A nanobody against a GTP-binding protein from Eubacteriales

We begin with a nanobody of 121 residues, modelled against a largely helical surface of a GTP-binding protein from Eubacteriales. The target sequence may represent just one domain of that protein.

The target: MAKKGITVGLNINNKSEDFNELMIELENLCSACDIDVVGSITQNAKQVNRAFYIGTGKVEEILNLIKKENIEIVIFYNELSTSQLKNLEEKLNCEIIDRTALILDIFAQRAKN

The starting nanobody: QVQLQESGGGLVQAGGSLRLSCAASGTTLRMLLTGWYRQAPGKEREFVAAIVRTGDTYYADSVKGRFTISRDNAKNTVYLQMNSLKPEDTAVYYCAVTTFLDSRRGYDDYWGQGTQVTVSS

This is the structural model for those sequences.
């Protein structure tokens, strides 16, 4: 049963001209892990928020979307620290994973098939 | 049609090295999820290493620091360099790729036939 999810990504310092392609690849990875991605949220920034990785205004935006659309999982393109992950899970009351965890889950599932 | 061919397996002494190759046809590996898996007799198949479209690599904890996955786009080939081999690395090693059918949904998995790696003490 597919989980309803959204993807989130932070484009730091205009570092990637192909950031949209990277977010599309993230969505493909989600599909390989039976996640139904229904939205994508991006933010351009010069630095990360220490507590949440993304800005607090963006956290509130995502929280409202989670409640409105009954989102079950949020997938971050960027790698999150353990504290950032914990803070986001508490604030959003939703499963939070980053790209590394998603990719490892894909390959763990394939091993058992 | 996607086809994968593994090579480079064999018999090696503990502490030795091997380099596995996975040559692909019918697709371009640069645009795919490519991984190595292994299965020892009587055990579940397990993930070993992966490389994604961006070139980022991922490893099982049991092989970190000893194995290196890499990709040669010109040869359409993915490699697994295995160093400091241990008897517990003995297994059939499989190459697998995941292709995506379109950006909204769907994927296919393709598997090679496997190549035997035997590490003697």
């Amino acid at each position: 049963m597919a989980k309803k999810g959204i993807t989130v990504g932070l484009n730091i310092n205009n570092k990637s001209e192909d950031f949209n392609e990277l977010m599309i690849e993230l969505e493909n990875l989600c599909s390989a892990c039976d996640i139904d991605v229904v939205g994508s949220i991006t933010q351009n920034a010069k630095q990360v928020n220490r507590a949440f990785y993304i800005g607090t205004g963006k956290v509130e935006e995502i929280l409202n979307l989670i409640k409105k659309e009954n989102i079950e999982i949020v997938i971050f393109y960027n790698e999150l620290s353990t504290s950032q992950l914990k803070n986001l899970e508490e604030k959003l009351n939703c499963e939070i994973i980053d790209r590394t965890a998603l990719i490892l889950d894909i390959f763990a599932q394939r091993a058992k098939n | 049609q996607v086809q994968l061919q593994e090579s480079g397996g064999g018999l090696v002494q503990a502490g030795g090295s091997l380099r596995l190759s996975c040559a692909a046809s019918g697709t371009t590996l640069r645009m795919l999820l490519t991984g190595w898996y292994r299965q020892a007799p009587g055990k579940e198949r397990e993930f070993v290493a992966a490389i994604v479209r961006t070139g980022d690599t991922y490893y099982a904890d049991s092989v970190k620091g000893r194995f290196t996955i890499s990709r040669d786009n010109a040869k359409n080939t993915v490699y697994l360099q295995m160093n400091s081999l241990k008897p517990e690395d003995t297994a059939v090693y499989y190459c697998a790729v995941t292709t995506f059918l379109d950006s909204r949904r769907g994927y296919d998995d393709y598997w090679g036939q496997g190549t035997q790696v035997t590490v003697s003490s």

None of these binders has been made or assayed, and every structure and outcome is computed. Numbering runs sequentially along each chain, with no antibody scheme.

Let's see how the nanobody sits. Its L33, Y37, F47 and A50 gather around the target's F107, while its V52 and Y58 cover the target's I103. From CDR2, R53 forms a salt bridge with target E25, and D56 with target R99. From CDR3, F100 and Y107 lie along the target helix spanning N28 to A32, and D109 pairs with target R110. The framework adds W111 against that same arginine, and R45, which hydrogen bonds to the backbone of target A111 and N113.

Every mutation is in the nanobody. Each mutant is built from the best design so far, the incumbent, and judged against it.

1. R53→F + Y58→M comes out far behind in the prediction. The mutant cannot be placed reliably on the target, so we can only look at what it gives up. Phenylalanine has no charge to pair with target E25 as R53 does, and flexible methionine replaces the flat ring lying on target T100 and I103. Either loss could be responsible.

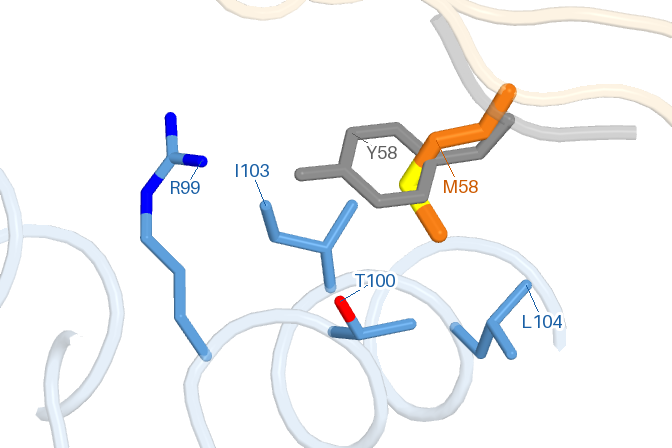
Y58→M near target R99, T100, I103 and L104, with the old side chain in gray, the new one in orange and target residues in blue. Each close-up shows one of several predicted models, with close polar atoms joined by dashes; the text counts only contacts that most of the models share.

2. For D102→K + D109→Y, the predicted effect is negative. In CDR3, D102 only grazes target N28, and lysine finds no lasting partner. Tyrosine at 109 still leans on target R110 but cannot form the salt bridge. Although the binder's Y37 and T98 gain hydrogen bonds, its F100 leaves target A32. The missing charge pair is a plausible cause.

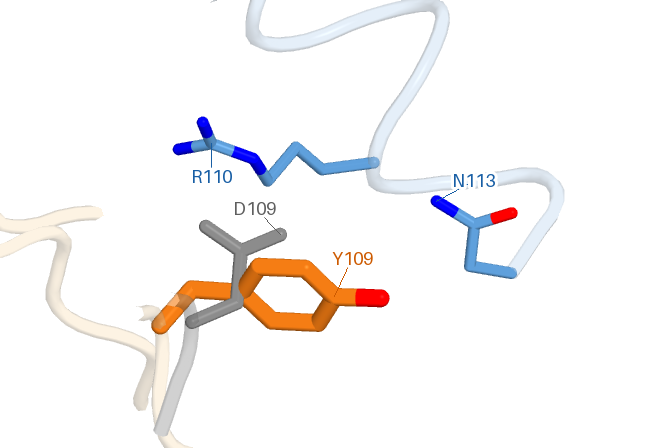
D109→Y beside target R110 and N113.

3. D102→E + D109→E ranks much worse, with no dependable binding arrangement. Both charges survive, and each side chain merely grows by one carbon. Since D102 is peripheral, we might suspect that the pairing of 109 with target R110 needs aspartate's shorter reach, though the two mutations are not separated.

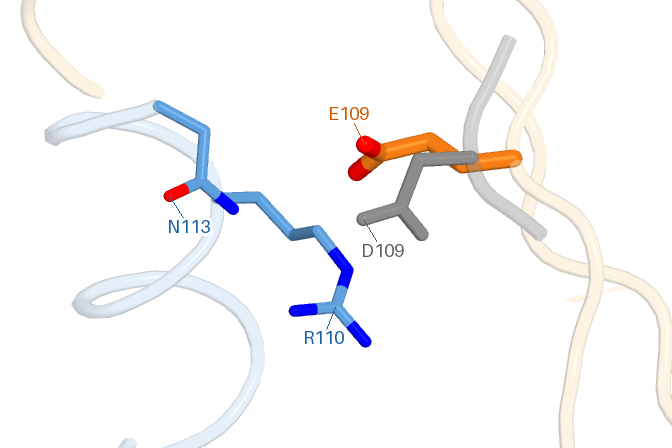
D109→E with target R110 and N113.

4. T28→V + D56→E is predicted to stabilize the complex, and becomes the incumbent. Position 28, in CDR1, has no steady contact as either residue. Glutamate at 56 keeps the salt bridge to target R99, while the binder's T54 gains a hydrogen bond to that arginine and its R105 pairs with target D36. The longer acid may let CDR2 settle more comfortably, but an indirect contribution from valine remains possible.

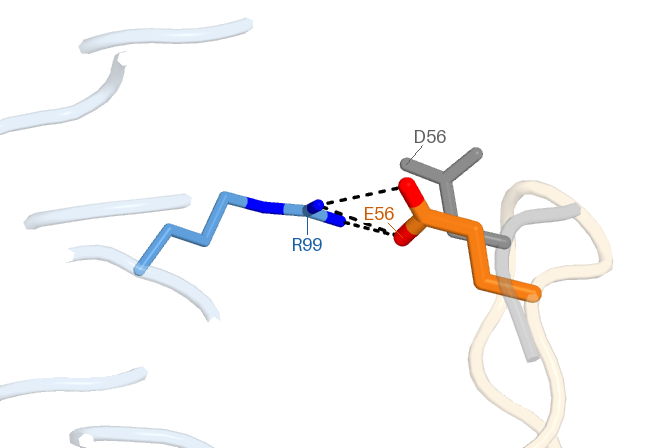
D56→E next to target R99.

5. With D102→N + Y107→W, the design comes out behind in the prediction. Asparagine only brushes target N28. The binder's Y107 rests on target S31 and A32, whereas the larger tryptophan touches A32 and R110. The salt bridge from binder R105 to target D36 also disappears, perhaps because CDR3 adjusts to its new side chains.

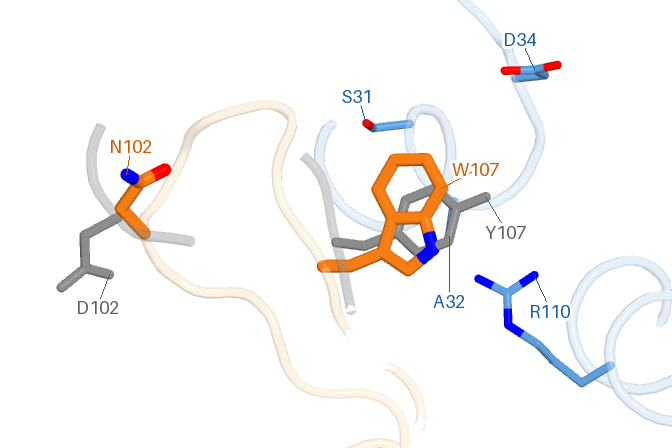
Y107→W + D102→N, with target S31, A32, D34 and R110.

6. A50→L + Y107→V has a strongly negative predicted effect and leaves the pose uncertain. The binder's small A50 sits directly against target F107, where leucine may not fit. Valine, meanwhile, removes the aromatic ring that covers target S31 and A32. Crowding at one site and a gap at the other are both reasonable explanations.

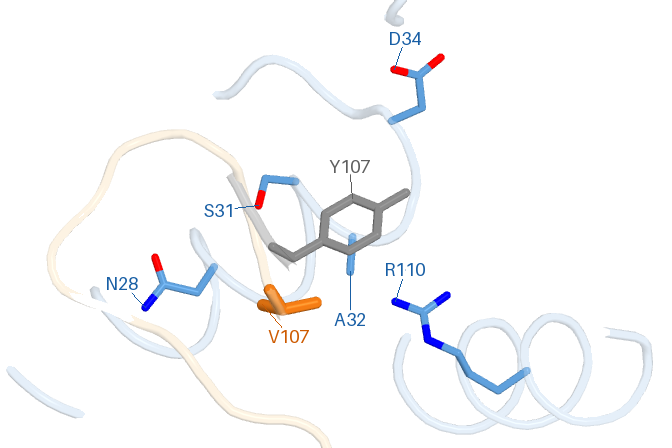
Y107→V near target N28, S31, A32, D34 and R110.

7. L32→F + F100→M ranks worse. In CDR1, L32 just reaches target E25, and phenylalanine loses even that. At binder position 100, methionine keeps the contact with target L29 but gives up N28. A broad ring may cover this stretch of helix better than a narrow chain does.

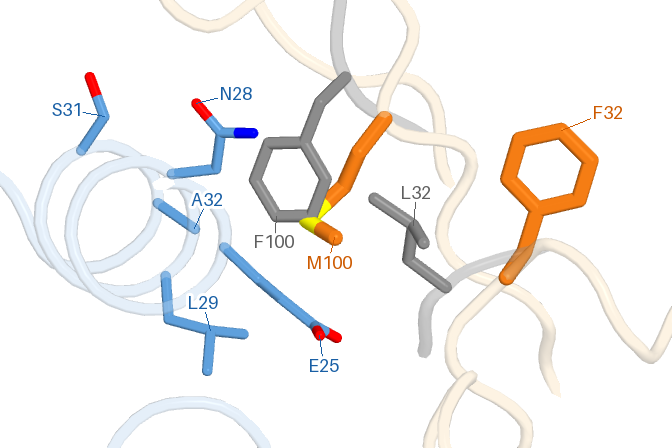
F100→M + L32→F, with target E25, N28, L29, S31 and A32.

8. The prediction puts E56→L + Y58→V behind the incumbent. Leucine lies against target R99 without answering its charge. Valine keeps target I103 and L104 but lacks tyrosine's reach to T100. New hydrogen bonds from the binder's Y37 and R53 do not rescue the mutant, which suggests that hydrophobic contact alone is insufficient on this side of CDR2.

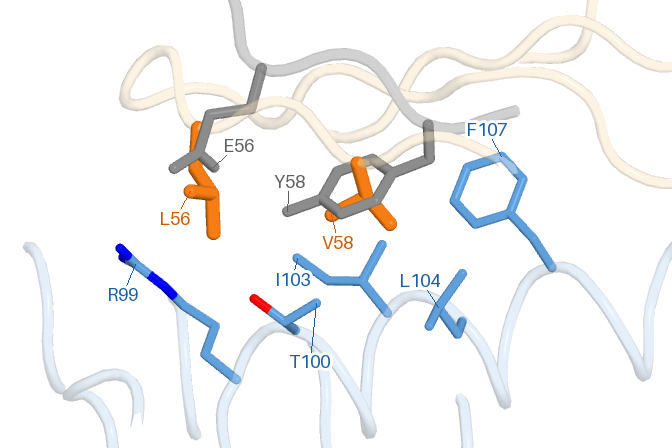
Y58→V + E56→L, with target R99, T100, I103, L104 and F107.

9. Y58→T + R105→G is predicted to destabilize the complex substantially. Threonine touches target T100 and I103 but misses L104. Glycine removes both the salt bridge to target D36 and a hydrogen bond to the backbone of target V37, and may loosen CDR3. The whole pose shifts: the binder's F47 moves onto target I103 and L104, while its V52 trades target I103 for L29.

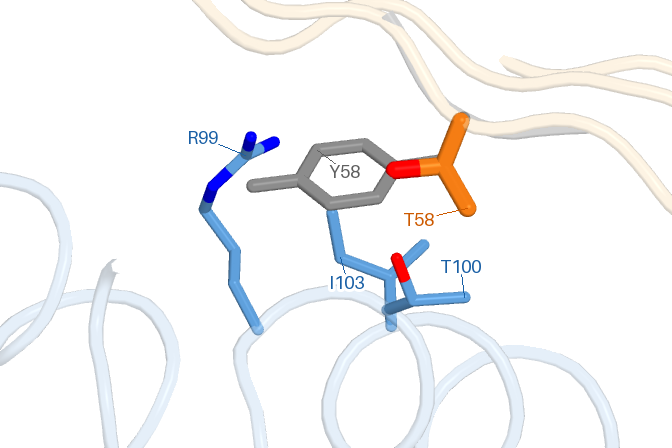
Y58→T near target R99, T100 and I103, with the old binder superimposed on the new pose.

10. Y58→G + D109→E ranks far worse, and no trustworthy pose emerges. Glycine strips away the side chain covering target T100, I103 and L104, while glutamate lengthens the acid facing target R110. Both mutations have relatives among the earlier large losses, so we cannot assign this one to either alone.

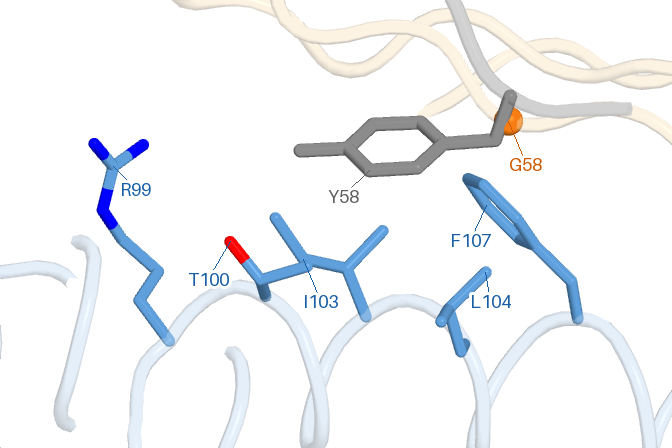
Y58→G with target R99, T100, I103, L104 and F107.

11. For E56→T + F100→L, the predicted effect is negative. Threonine is short and neutral, and hardly reaches target R99. Leucine keeps target N28 but loses L29, the reverse of methionine's behavior. The binder's V52 and T54 gain contacts around target E25 and L22, while its L33 lets go of target L29 and I106. The mutant seems to trade central hydrophobic contacts for less useful ones.

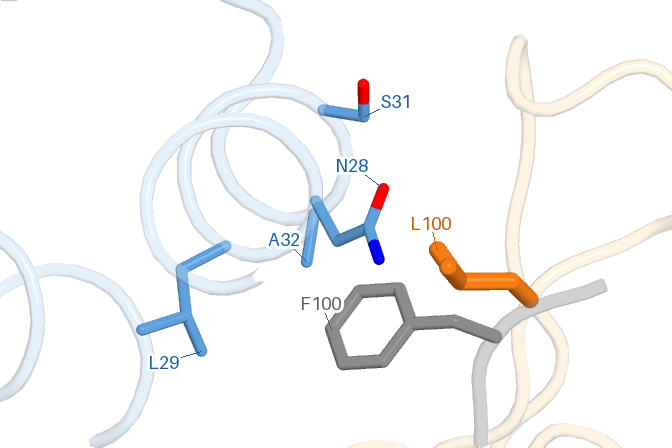
F100→L beside target N28, L29, S31 and A32.

12. E56→D + Y107→W comes out behind in the prediction. The restored aspartate still forms its salt bridge with target R99. Tryptophan this time touches target N28 and A32, leaving S31, and the binder's F47 gains target L104 while its L33 loses target I106. These modest exchanges do not clearly explain the result.

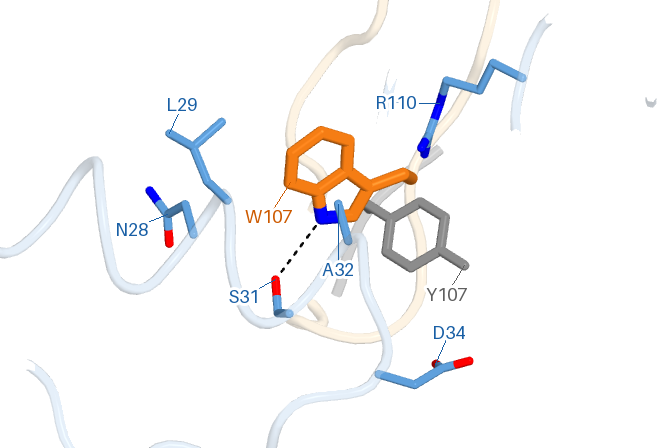
Y107→W among target N28, L29, S31, A32, D34 and R110.

13. T98→M + Y107→W comes out ahead in the prediction and takes over as incumbent. In CDR3, T98 scarcely reaches target R110, but the longer methionine lies against both F107 and R110 of the target. Tryptophan now covers target N28, L29 and A32, with hydrogen bonds to S31 and the N28 backbone. The binder's Y37 gains a hydrogen bond to the target F107 backbone, although its R105 loses target D36. The same tryptophan appears in mutants 5 and 12, which rank worse, so its setting seems to matter. Methionine may help seat it, or may supply the gain itself.

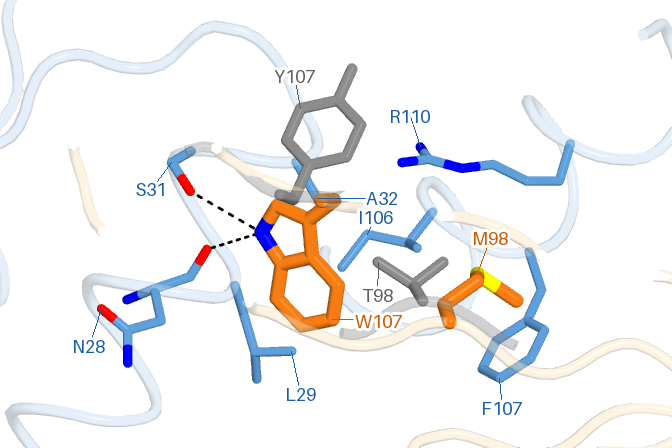
Y107→W + T98→M, with target N28, L29, S31, A32, I106, F107 and R110.

14. L29→I + S103→G ranks worse. Neither binder position holds a steady contact beforehand, and afterward glycine only skims target N28. The contacts offer no explanation, though a change in the shape or flexibility of CDR1 or CDR3 is conceivable.

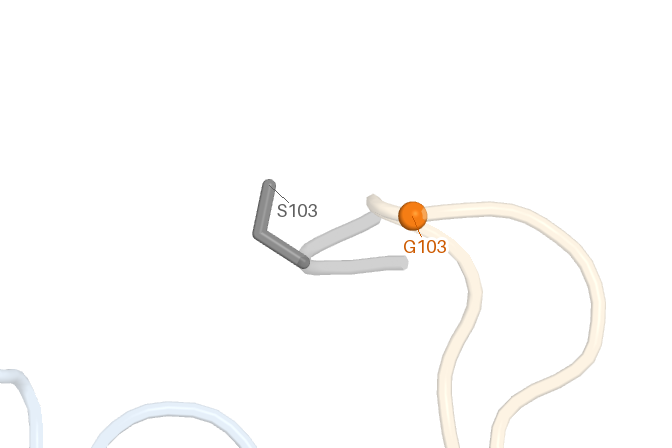
S103→G with the old binder superimposed on the new pose and no target residue near enough to show.

15. L33→K + R53→Q is predicted to destabilize the complex. Glutamine drops the interaction with target E25, and lysine takes over that salt bridge, still touching target F107 but leaving target L29. The binder's V52 also loses target I103, and its F100 and W107 lose interactions with target N28. Moving the positive charge into the hydrophobic center appears to be a poor exchange.

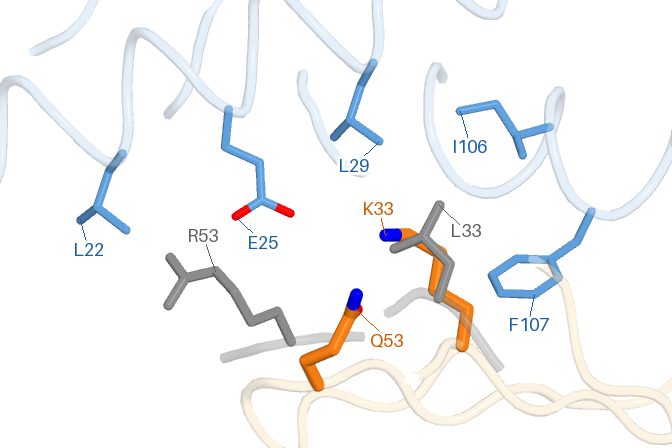
L33→K + R53→Q, with target L22, E25, L29, I106 and F107.

16. The predicted effect of R53→P + W107→H is strongly negative. Proline abandons target E25 and constrains the CDR2 backbone. Histidine, smaller and more polar than tryptophan, retains none of its contacts along the target helix and only grazes target R110. With the binder's F100 also leaving target N28, much of the hold on that helix is gone, which probably accounts for the loss.

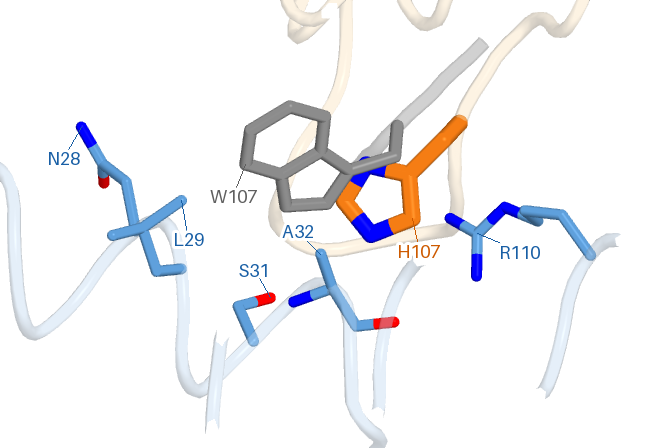
W107→H near target N28, L29, S31, A32 and R110.

17. L33→I + Y58→W comes out far behind in the prediction, without a reliable placement. Isoleucine branches closer to the backbone than leucine and may fit poorly against target L29 and F107. Tryptophan may be too bulky for tyrosine's place on target T100, I103 and L104. With no pose to inspect, both remain conjectures.

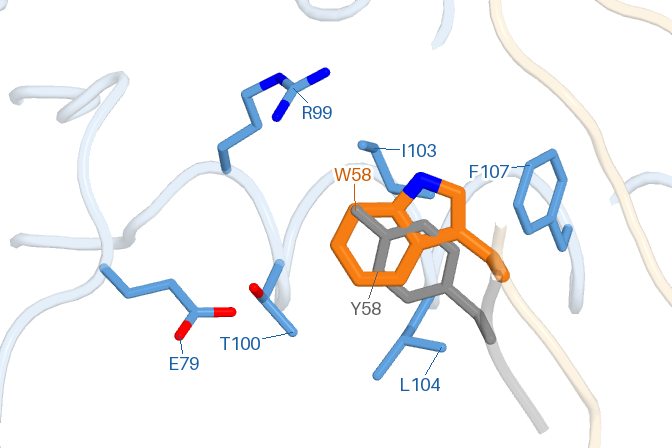
Y58→W with target E79, R99, T100, I103, L104 and F107.

That leaves mutant 13 as the best design. It carries T28→V + D56→E + T98→M + Y107→W, and ranks far better than the starting nanobody, with a confidently predicted interface.

Its sequence: QVQLQESGGGLVQAGGSLRLSCAASGTVLRMLLTGWYRQAPGKEREFVAAIVRTGETYYADSVKGRFTISRDNAKNTVYLQMNSLKPEDTAVYYCAVMTFLDSRRGWDDYWGQGTQVTVSS

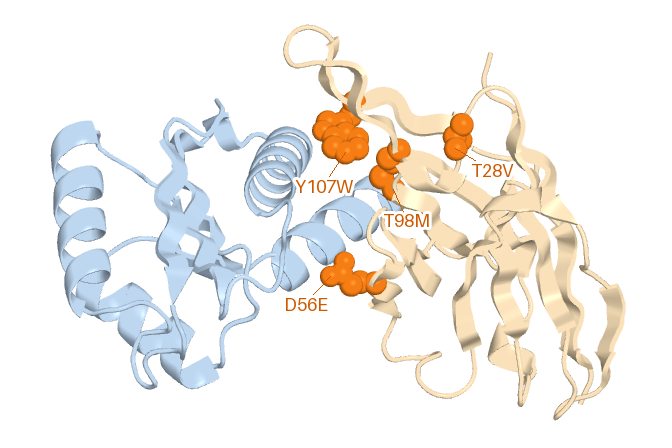
The final complex, with the target in pale blue, the binder in pale orange and side chains that differ from the start as orange spheres.

So what does this target want? The mutations come in pairs, so our preferences for single positions are inferences. The predictions favor a close hydrophobic fit around target F107, supplied by the binder's L33, Y37, F47, small A50 and long M98. Next to it, V52 covers target I103, and Y58 spans target T100, I103 and L104. Every mutant that replaces this tyrosine, with something smaller or larger, ranks worse. Against the target helix from N28 to A32, the predictions favor aromatic residues: F100, and W107 when accompanied by M98.

Around that center, they favor matched charges: arginine at 53 for target E25, an acid at 56 for target R99, with glutamate in the best design, and aspartate at 109 for target R110. The framework's R45 and W111 complete the interface near the end of the target chain, although neither is varied here.

The predictions argue against neutralizing those charges, lengthening the acid at binder position 109, putting a charge at 33, crowding 50, or shrinking the rings at 58, 100 and 107. They also counsel care with loop residues that hardly touch the target, since changing those can come with a predicted cost too.